Interviewer: The target is an HMA domain-containing protein from Pedobacter antarcticus.

Target sequence: MAPLENIETLSLPVLGMTCAACAGSVESIIGSQPGVNKAEVNYATQSVKILFRPDQVQPTTFQKAVQSIGYDLILDTESGKEKQSP

Starting minibinder: SVDLEEVRILLNAMPGMLRAMERFIREVKGMPSRRKIRELRGALRMARRILRKLERYDRELDSPRIKRYIRELRRIIRRLERMLREEEAASN

In silico complex, binder last:
């Protein structure tokens, strides 16, 4: 059997998410995208954990989706990803 | 013109977002007044932004599904507005 699918995990800050309804909306708009396996908001830490296939969707798409409902998603954290550039 | 992928993403998210807003309405009742006002204003800002997008999409697509979501969201907005007015009046 081939190895597991190429699933990446990111945990990214969400700005402007100041209500419980906001958390559910962020989960819904990220989780509805092709290639996203799961989106879970942690309201206490103001962040979203995203499990996704990087060959199907890019984090800039998540940012645009979250911005469309009035919030922001911060992409330049290094917490979920190893930098490999020379 | 409207980007059909953006429309699809928003419409697929609408049931979950509406459920989250209904849950929020129940939960916000127990918050201290200052926090309740802040939470209601945040929910209204988000709901109104979504409504504007749905209305723009429906102008192009004339979609019964979008019209249903517009009606549901307008109902929620009116409930949030009433709650905010009542809370602000009680705080003064």
């Amino acid at each position: 059997m081939a190895p597991l699918e190429n699933i990446e995990t990111l945990s990214l800050p969400v700005l402007g998410m100041t209500c419980a309804a906001c958390a559910g909306s962020v989960e819904s708009i990220i989780g509805s995208q092709p290639g996203v396996n799961k989106a879970e908001v942690n309201y206490a830490t103001q962040s979203v954990k995203i499990l996704f296939r990087p060959d199907q969707v890019q984090p800039t798409t998540f940012q645009k989706a979250v911005q469309s409902i009035g919030y922001d998603l911060i992409l330049d954290t290094e917490s979920g990803k190893e930098k490999q550039s020379p | 013109s409207v980007d059909l992928e953006e429309v699809r993403i928003l419409l697929n998210a609408m049931p979950g977002m509406l459920r989250a807003m209904e849950r929020f309405i129940r939960e916000v009742k127990g918050m201290p007044s200052r926090r309740k006002i802040r939470e209601l204003r945040g929910a209204l800002r988000m709901a109104r932004r979504i409504l504007r997008k749905l209305e723009r999409y429906d102008r192009e697509l004339d979609s019964p599904r979008i019209k249903r979501y517009i009606r549901e969201l307008r109902r929620i907005i009116r409930r949030l507005e009433r709650m905010l007015r009542e809370e602000e009046a009680a705080s003064n």

Every structure and binding effect here is a computer prediction, not a measurement.

The first round makes two swaps in the binder, p.Ile9Lys and p.Glu39Arg. Ile9, in helix 1, rests on target Ile29 and Gln33. Glu39, in helix 2, touches target Cys19 and hydrogen bonds to Tyr43. What happens?

Designer: The variant scores far below the start, with no reliable binding pose. A charge beside target Ile29 may be costly, as may the charge reversal at 39.

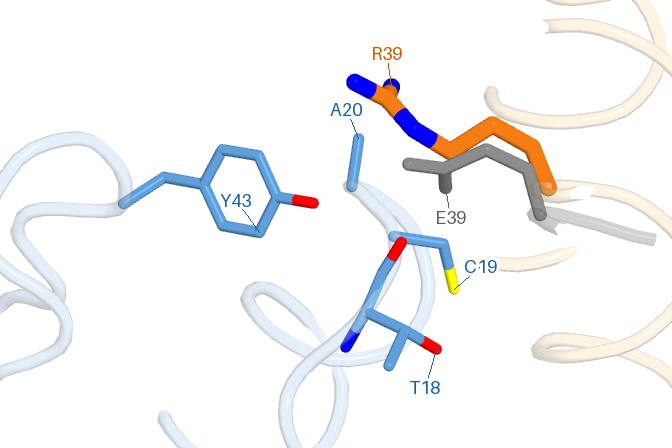
The p.Glu39Arg swap near target Cys19, Ala20 and Tyr43, with the old side chain gray, the new one orange and target residues blue. Here and below, any dashes link polar atoms that lie close in one sampled model; the text follows the consensus of the predictions, so the two can differ.

Interviewer: Next come p.Met46Glu and p.Arg59Glu, both in helix 2. Met46 lies against target Ala21, Cys22, Ser25 and Tyr71, while Arg59 has no lasting contact.

Designer: The pair is predicted to improve binding, so this becomes the template, the design that further swaps build on. Glu46 hydrogen bonds to target Ser25 and Tyr71, and the binder's backbone at Gly16 and Met17 now bonds to target Ser28. A carboxylate suits those hydroxyls, although its effect isn't separated from that of Glu59.

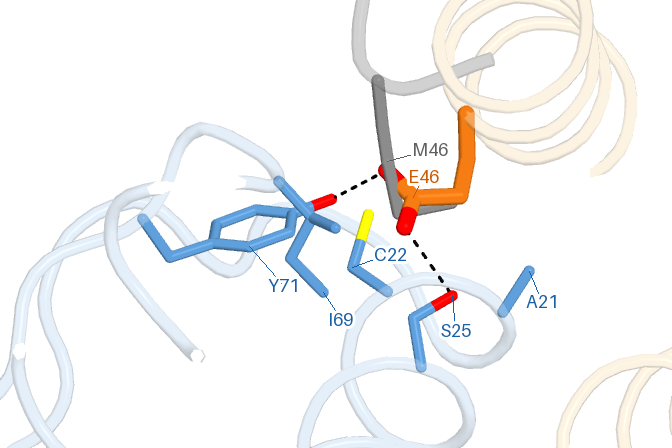
The p.Met46Glu swap with target Ala21, Cys22, Ser25 and Tyr71.

Interviewer: What about p.Ile9Ala, p.Asn12Ile and p.Glu46Tyr? Ile9 now contacts target Ile29 and Ala65, Asn12 grazes Ser32, and Glu46 holds those hydroxyls.

Designer: The predicted effect is strongly negative. Ile12 settles against target Ser32, but Ala9 no longer reaches Ile29, Tyr46 lacks the bond to Tyr71, and binder Met17 loses Ser28. Those losses probably outweigh the gain.

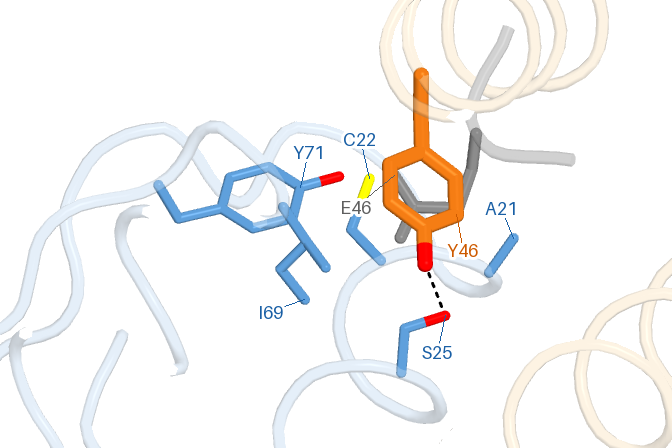
The p.Glu46Tyr swap with target Ser25 and Tyr71.

Interviewer: Then p.Ala13Tyr and p.Met17His, in helix 1. Ala13 touches target Ile29, and Met17 spans Ser25, Ser28, Ile29 and Ile69.

Designer: They are predicted to destabilize the complex severely, and no dependable pose emerges. Tyrosine may be too large for that spot, and histidine may be a poor substitute for flexible, nonpolar methionine.

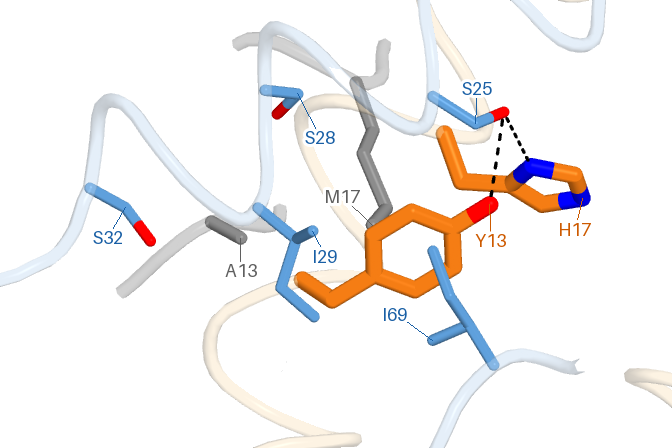
The p.Ala13Tyr and p.Met17His swaps with target Ser25, Ser28, Ile29 and Ile69.

Interviewer: And p.Phe24Arg alone? Phe24, further along helix 1, covers target Ala20 and Ala21.

Designer: It scores about level with the template, which stays. Arg24 keeps target Ala20, perhaps through its aliphatic stem, while binder Glu39 loses its contacts with target Cys19 and Ala20.

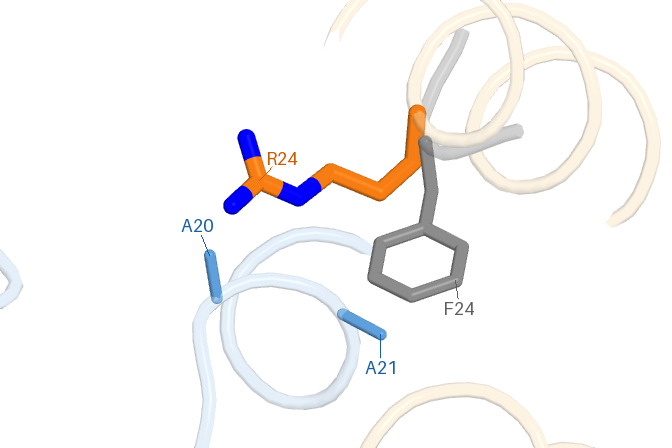
The p.Phe24Arg swap with target Ala20 and Ala21.

Interviewer: Suppose the ring over those alanines grows, with p.Phe24Trp.

Designer: That is predicted to diminish binding. Trp24 touches the same target alanines, so the contacts don't explain the drop.

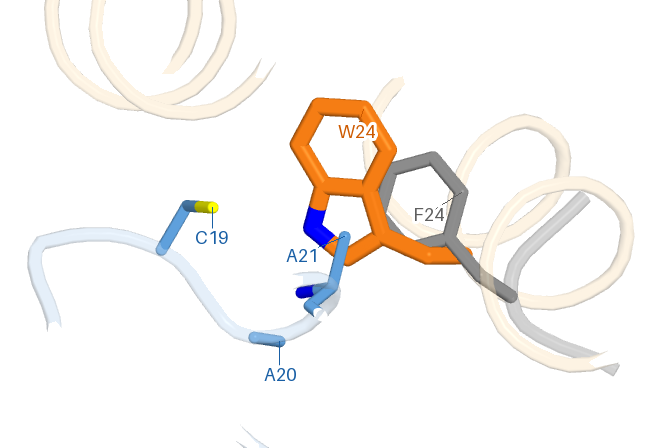
The p.Phe24Trp swap with target Cys19, Ala20 and Ala21.

Interviewer: Now p.Phe24Asp joins p.Gly42Ala. Gly42, in helix 2, only brushes target Cys19.

Designer: This scores below the template. Ala42 gains packing against target Cys19, but Asp24 retains only Ala21. A short, charged side chain plausibly covers methyl groups poorly, though either swap could be responsible.

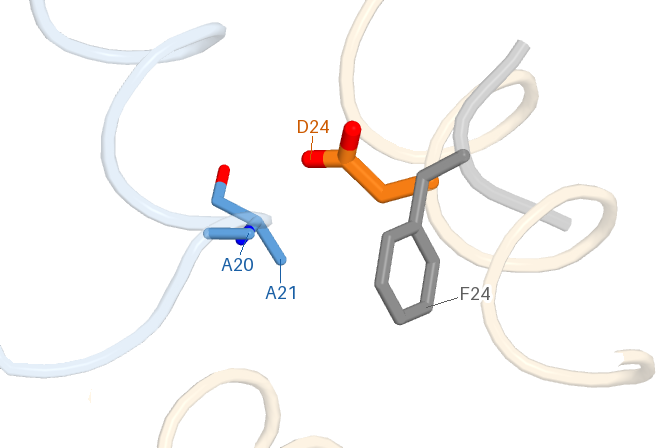
The p.Phe24Asp swap with target Ala20 and Ala21.

Interviewer: How about p.Ile9Val, p.Ala13Leu and p.Arg49Ile? Ile9 and Ala13 both meet target Ile29, and Arg49, in helix 2, hydrogen bonds to the backbone of target Ile69.

Designer: They are predicted to impair binding badly, leaving the pose uncertain. Isoleucine's side chain cannot donate that bond, leucine may crowd position 13, and valine has less reach.

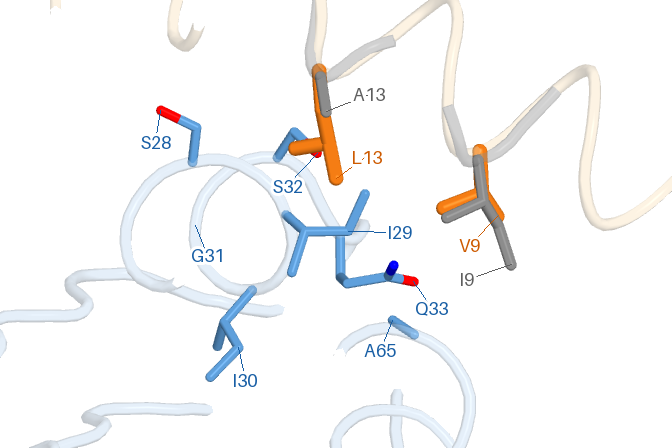
The p.Ile9Val and p.Ala13Leu swaps, overlaid on the template's pose, with target Ser28, Ile29 and Ala65.

Interviewer: Take p.Lys53Leu, in helix 2. Lys53 leans on target Ser68 and hydrogen bonds to its backbone.

Designer: Here the predicted effect is positive, giving a new template. Leu53 gives up the bond and packs against target Ile69. Covering that hydrophobic side chain seems worth more than a polar bond that water can replace.

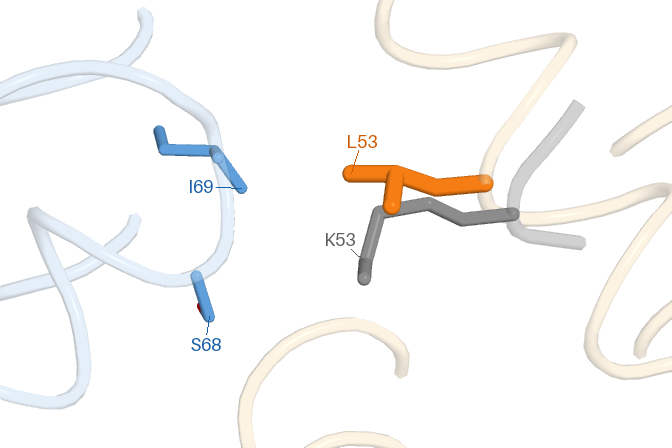
The p.Lys53Leu swap with target Ser68 and Ile69.

Interviewer: There is a similar swap in p.Glu39Leu. Glu39 currently hydrogen bonds to the backbone of target Ala20.

Designer: It scores far below the template. Leu39 hardly reaches target Ala20, so it appears to surrender a polar contact with no packing in return.

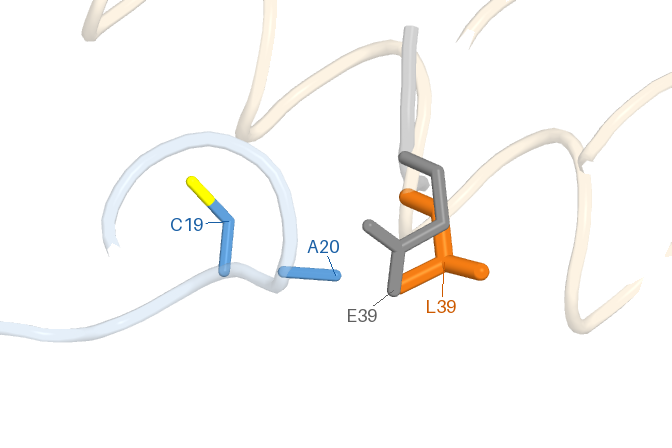
The p.Glu39Leu swap with target Cys19 and Ala20.

Interviewer: Next, p.Glu6Asp together with p.Phe24Arg. Glu6, early in helix 1, touches target Ser68, and Phe24 now only skims Ala20.

Designer: The combination is predicted to boost binding and becomes the template. Both new residues keep much the same contacts, and binder Glu39 loses its backbone bond, so the contacts don't account for the gain. Arg24 alone was neutral, which hints at Asp6, but that was on a different template.

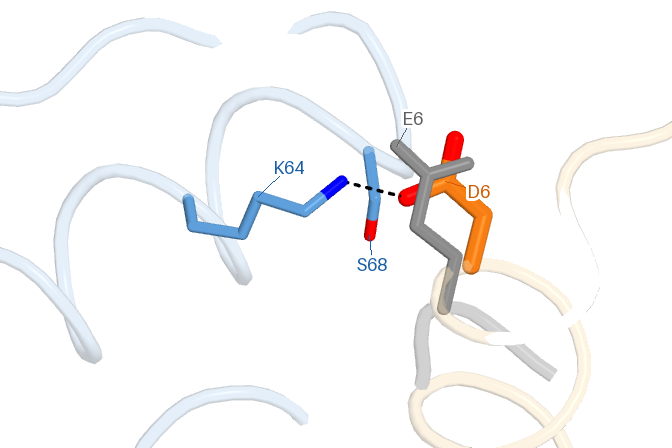
The p.Glu6Asp swap with target Lys64 and Ser68.

Interviewer: With Glu39 just grazing target Ala20, what does p.Glu39Lys do?

Designer: It is predicted to destabilize the complex greatly, with no trustworthy pose. Lost contact can hardly explain that. Since leucine also fares badly here, the negative charge itself may matter.

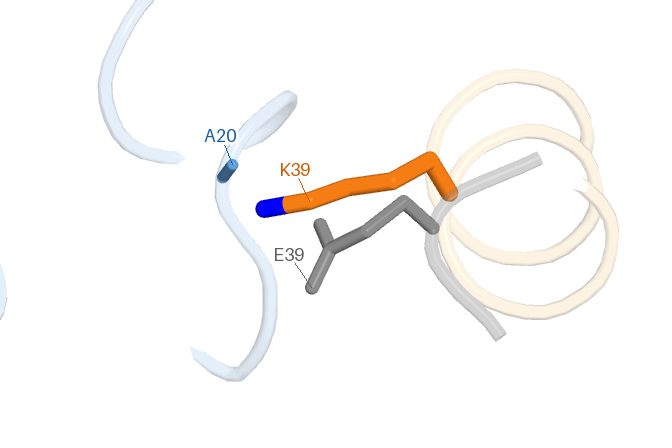
The p.Glu39Lys swap with target Ala20.

Interviewer: And p.Arg49Tyr? Arg49 bonds to the backbone of target Ile69, and both bonds to and rests on Tyr71.

Designer: The predicted effect is heavily negative, and the binder finds no convincing placement. Arginine's long, flexible arm carries several hydrogen bond donors, which a rigid ring probably cannot replace.

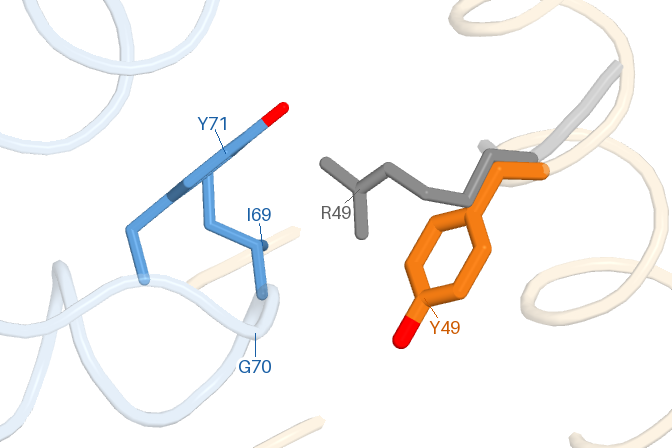
The p.Arg49Tyr swap, overlaid on the template's pose, with target Ile69, Gly70 and Tyr71.

Interviewer: Now p.Ile9Phe, p.Arg24Tyr and p.Leu53Phe. Ile9 contacts target Ile29 and Ala65, Arg24 brushes Ala20, and Leu53 sits on Ile69.

Designer: This trio scores above the template and replaces it. Phe9 extends its reach to target Gln33, Thr61 and Lys64, Tyr24 covers Ala20 and Ala21, and Phe53 adds Ser68. The rings likely bury more surface, though no single swap can take the credit.

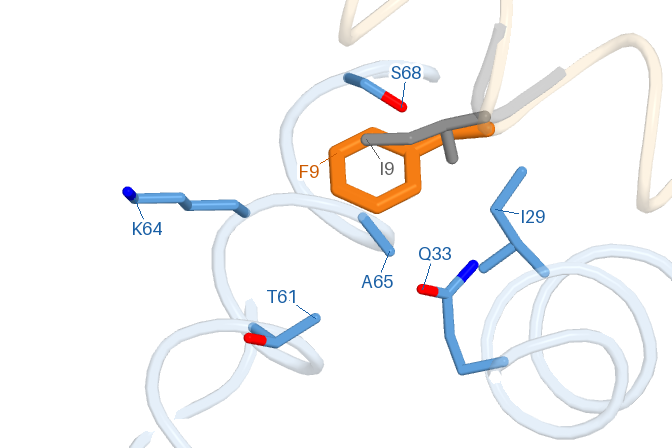
The p.Ile9Phe swap with target Ile29, Gln33, Thr61, Lys64 and Ala65.

Interviewer: What of p.Phe9Tyr, p.Ala13Met and p.Arg49Asn? Phe9 fills that patch, Ala13 meets target Ser28 and Ile29, and Arg49 holds Ile69 and Tyr71.

Designer: Together they are predicted to impair binding severely, and the pose is unresolved. Asparagine is probably too short to replace arginine, methionine may crowd position 13, and Tyr9 might bury a hydroxyl.

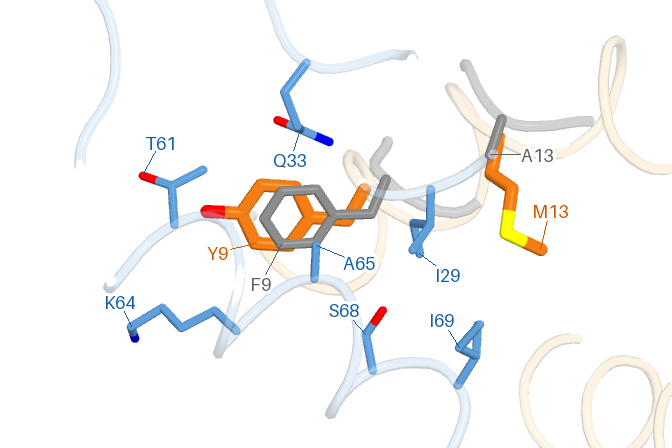
The p.Phe9Tyr and p.Ala13Met swaps with target Ile29, Gln33, Ala65 and Ile69.

Interviewer: Then p.Phe9Asn and p.Leu10Ser. Phe9 has its broad patch, while its neighbor Leu10 lightly touches target Ile29 and Ile69.

Designer: The variant scores far below the template. Asn9 hydrogen bonds to target Gln33 but loses the ring's packing, and Ser10 makes only glancing contact. Small polar residues likely leave the target's isoleucines poorly covered.

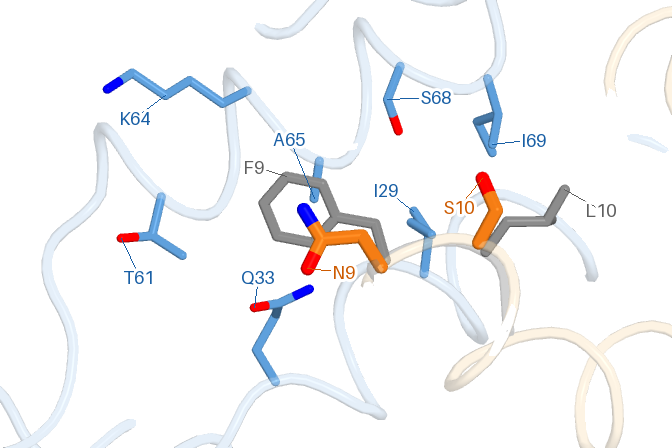
The p.Phe9Asn and p.Leu10Ser swaps with target Ile29, Gln33 and Ile69.

Interviewer: Consider p.Ala13Gly, p.Ala20Leu and p.Glu46Tyr. Ala13 rests on target Ser28 and Ile29, binder Ala20 in helix 1 skims target Gly24, and Glu46 bonds to Ser25 and Tyr71.

Designer: They are predicted to diminish binding sharply, with no credible pose. Glycine may loosen the helix, leucine may lack room, and tyrosine removes the carboxylate.

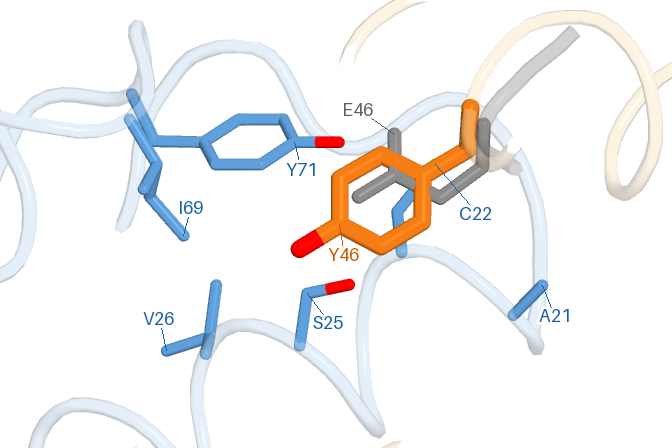
The p.Glu46Tyr swap, overlaid on the template's pose, with target Cys22, Ser25 and Tyr71.

Interviewer: And p.Tyr24Arg, p.Glu39Leu and p.Glu46Tyr? Tyr24 covers target Ala20 and Ala21, Glu39 grazes Ala20, and Glu46 has the same hydroxyl partners.

Designer: The predicted effect is strongly negative, again without a reliable pose. Leu39 was already damaging alone, and every variant with Tyr46 fares badly, though always alongside other swaps.

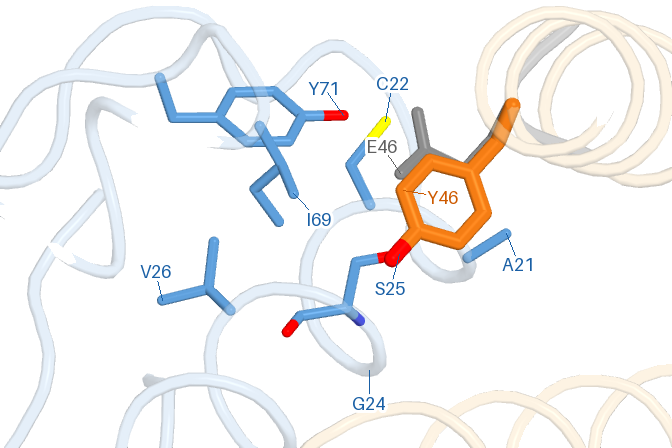
The p.Glu46Tyr swap, overlaid on the template's pose, with target Ala21, Ser25 and Tyr71.

Interviewer: Which design comes out best overall?

Designer: The template carrying p.Glu6Asp, p.Ile9Phe, p.Phe24Tyr, p.Met46Glu, p.Lys53Phe and p.Arg59Glu. It scores far above the start, with a confidently predicted interface.

Its sequence: SVDLEDVRFLLNAMPGMLRAMERYIREVKGMPSRRKIRELRGALREARRILRFLERYDEELDSPRIKRYIRELRRIIRRLERMLREEEAASN

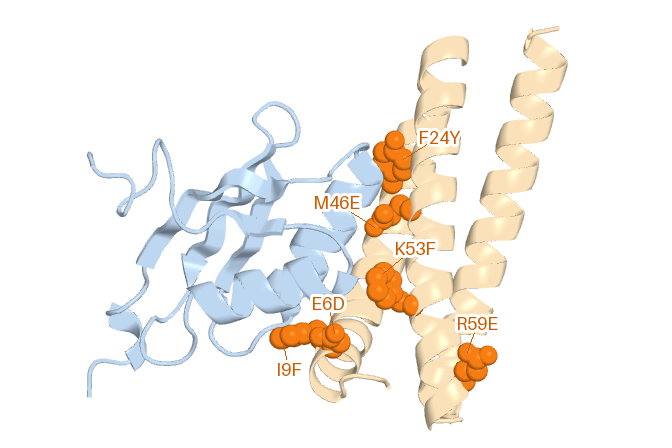
The whole final complex, with the target pale blue, the binder pale orange and side chains that differ from the start as orange spheres.

Interviewer: So what does this target want from a binder?

Designer: The predictions favor nonpolar cover around target Ile29 and Ile69, supplied by binder Phe9, a small Ala13, flexible Met17, Ile50 and a hydrophobic residue at 53. They also favor a polar cluster, with binder Glu46 bonding to target Ser25 and Tyr71, and Arg49 to Tyr71 and the Ile69 backbone. The best design has tyrosine at 24 over target Ala20 and Ala21, although phenylalanine and arginine are tolerated, and aspartate at 6 beside target Ser68.

They argue against tryptophan at 24, tyrosine at 49, and replacing Glu39 with leucine or lysine, however slight its contact looks. Less certainly, because those swaps come in groups, they disfavor small or polar residues at 9, anything but alanine at 13, and tyrosine at 46.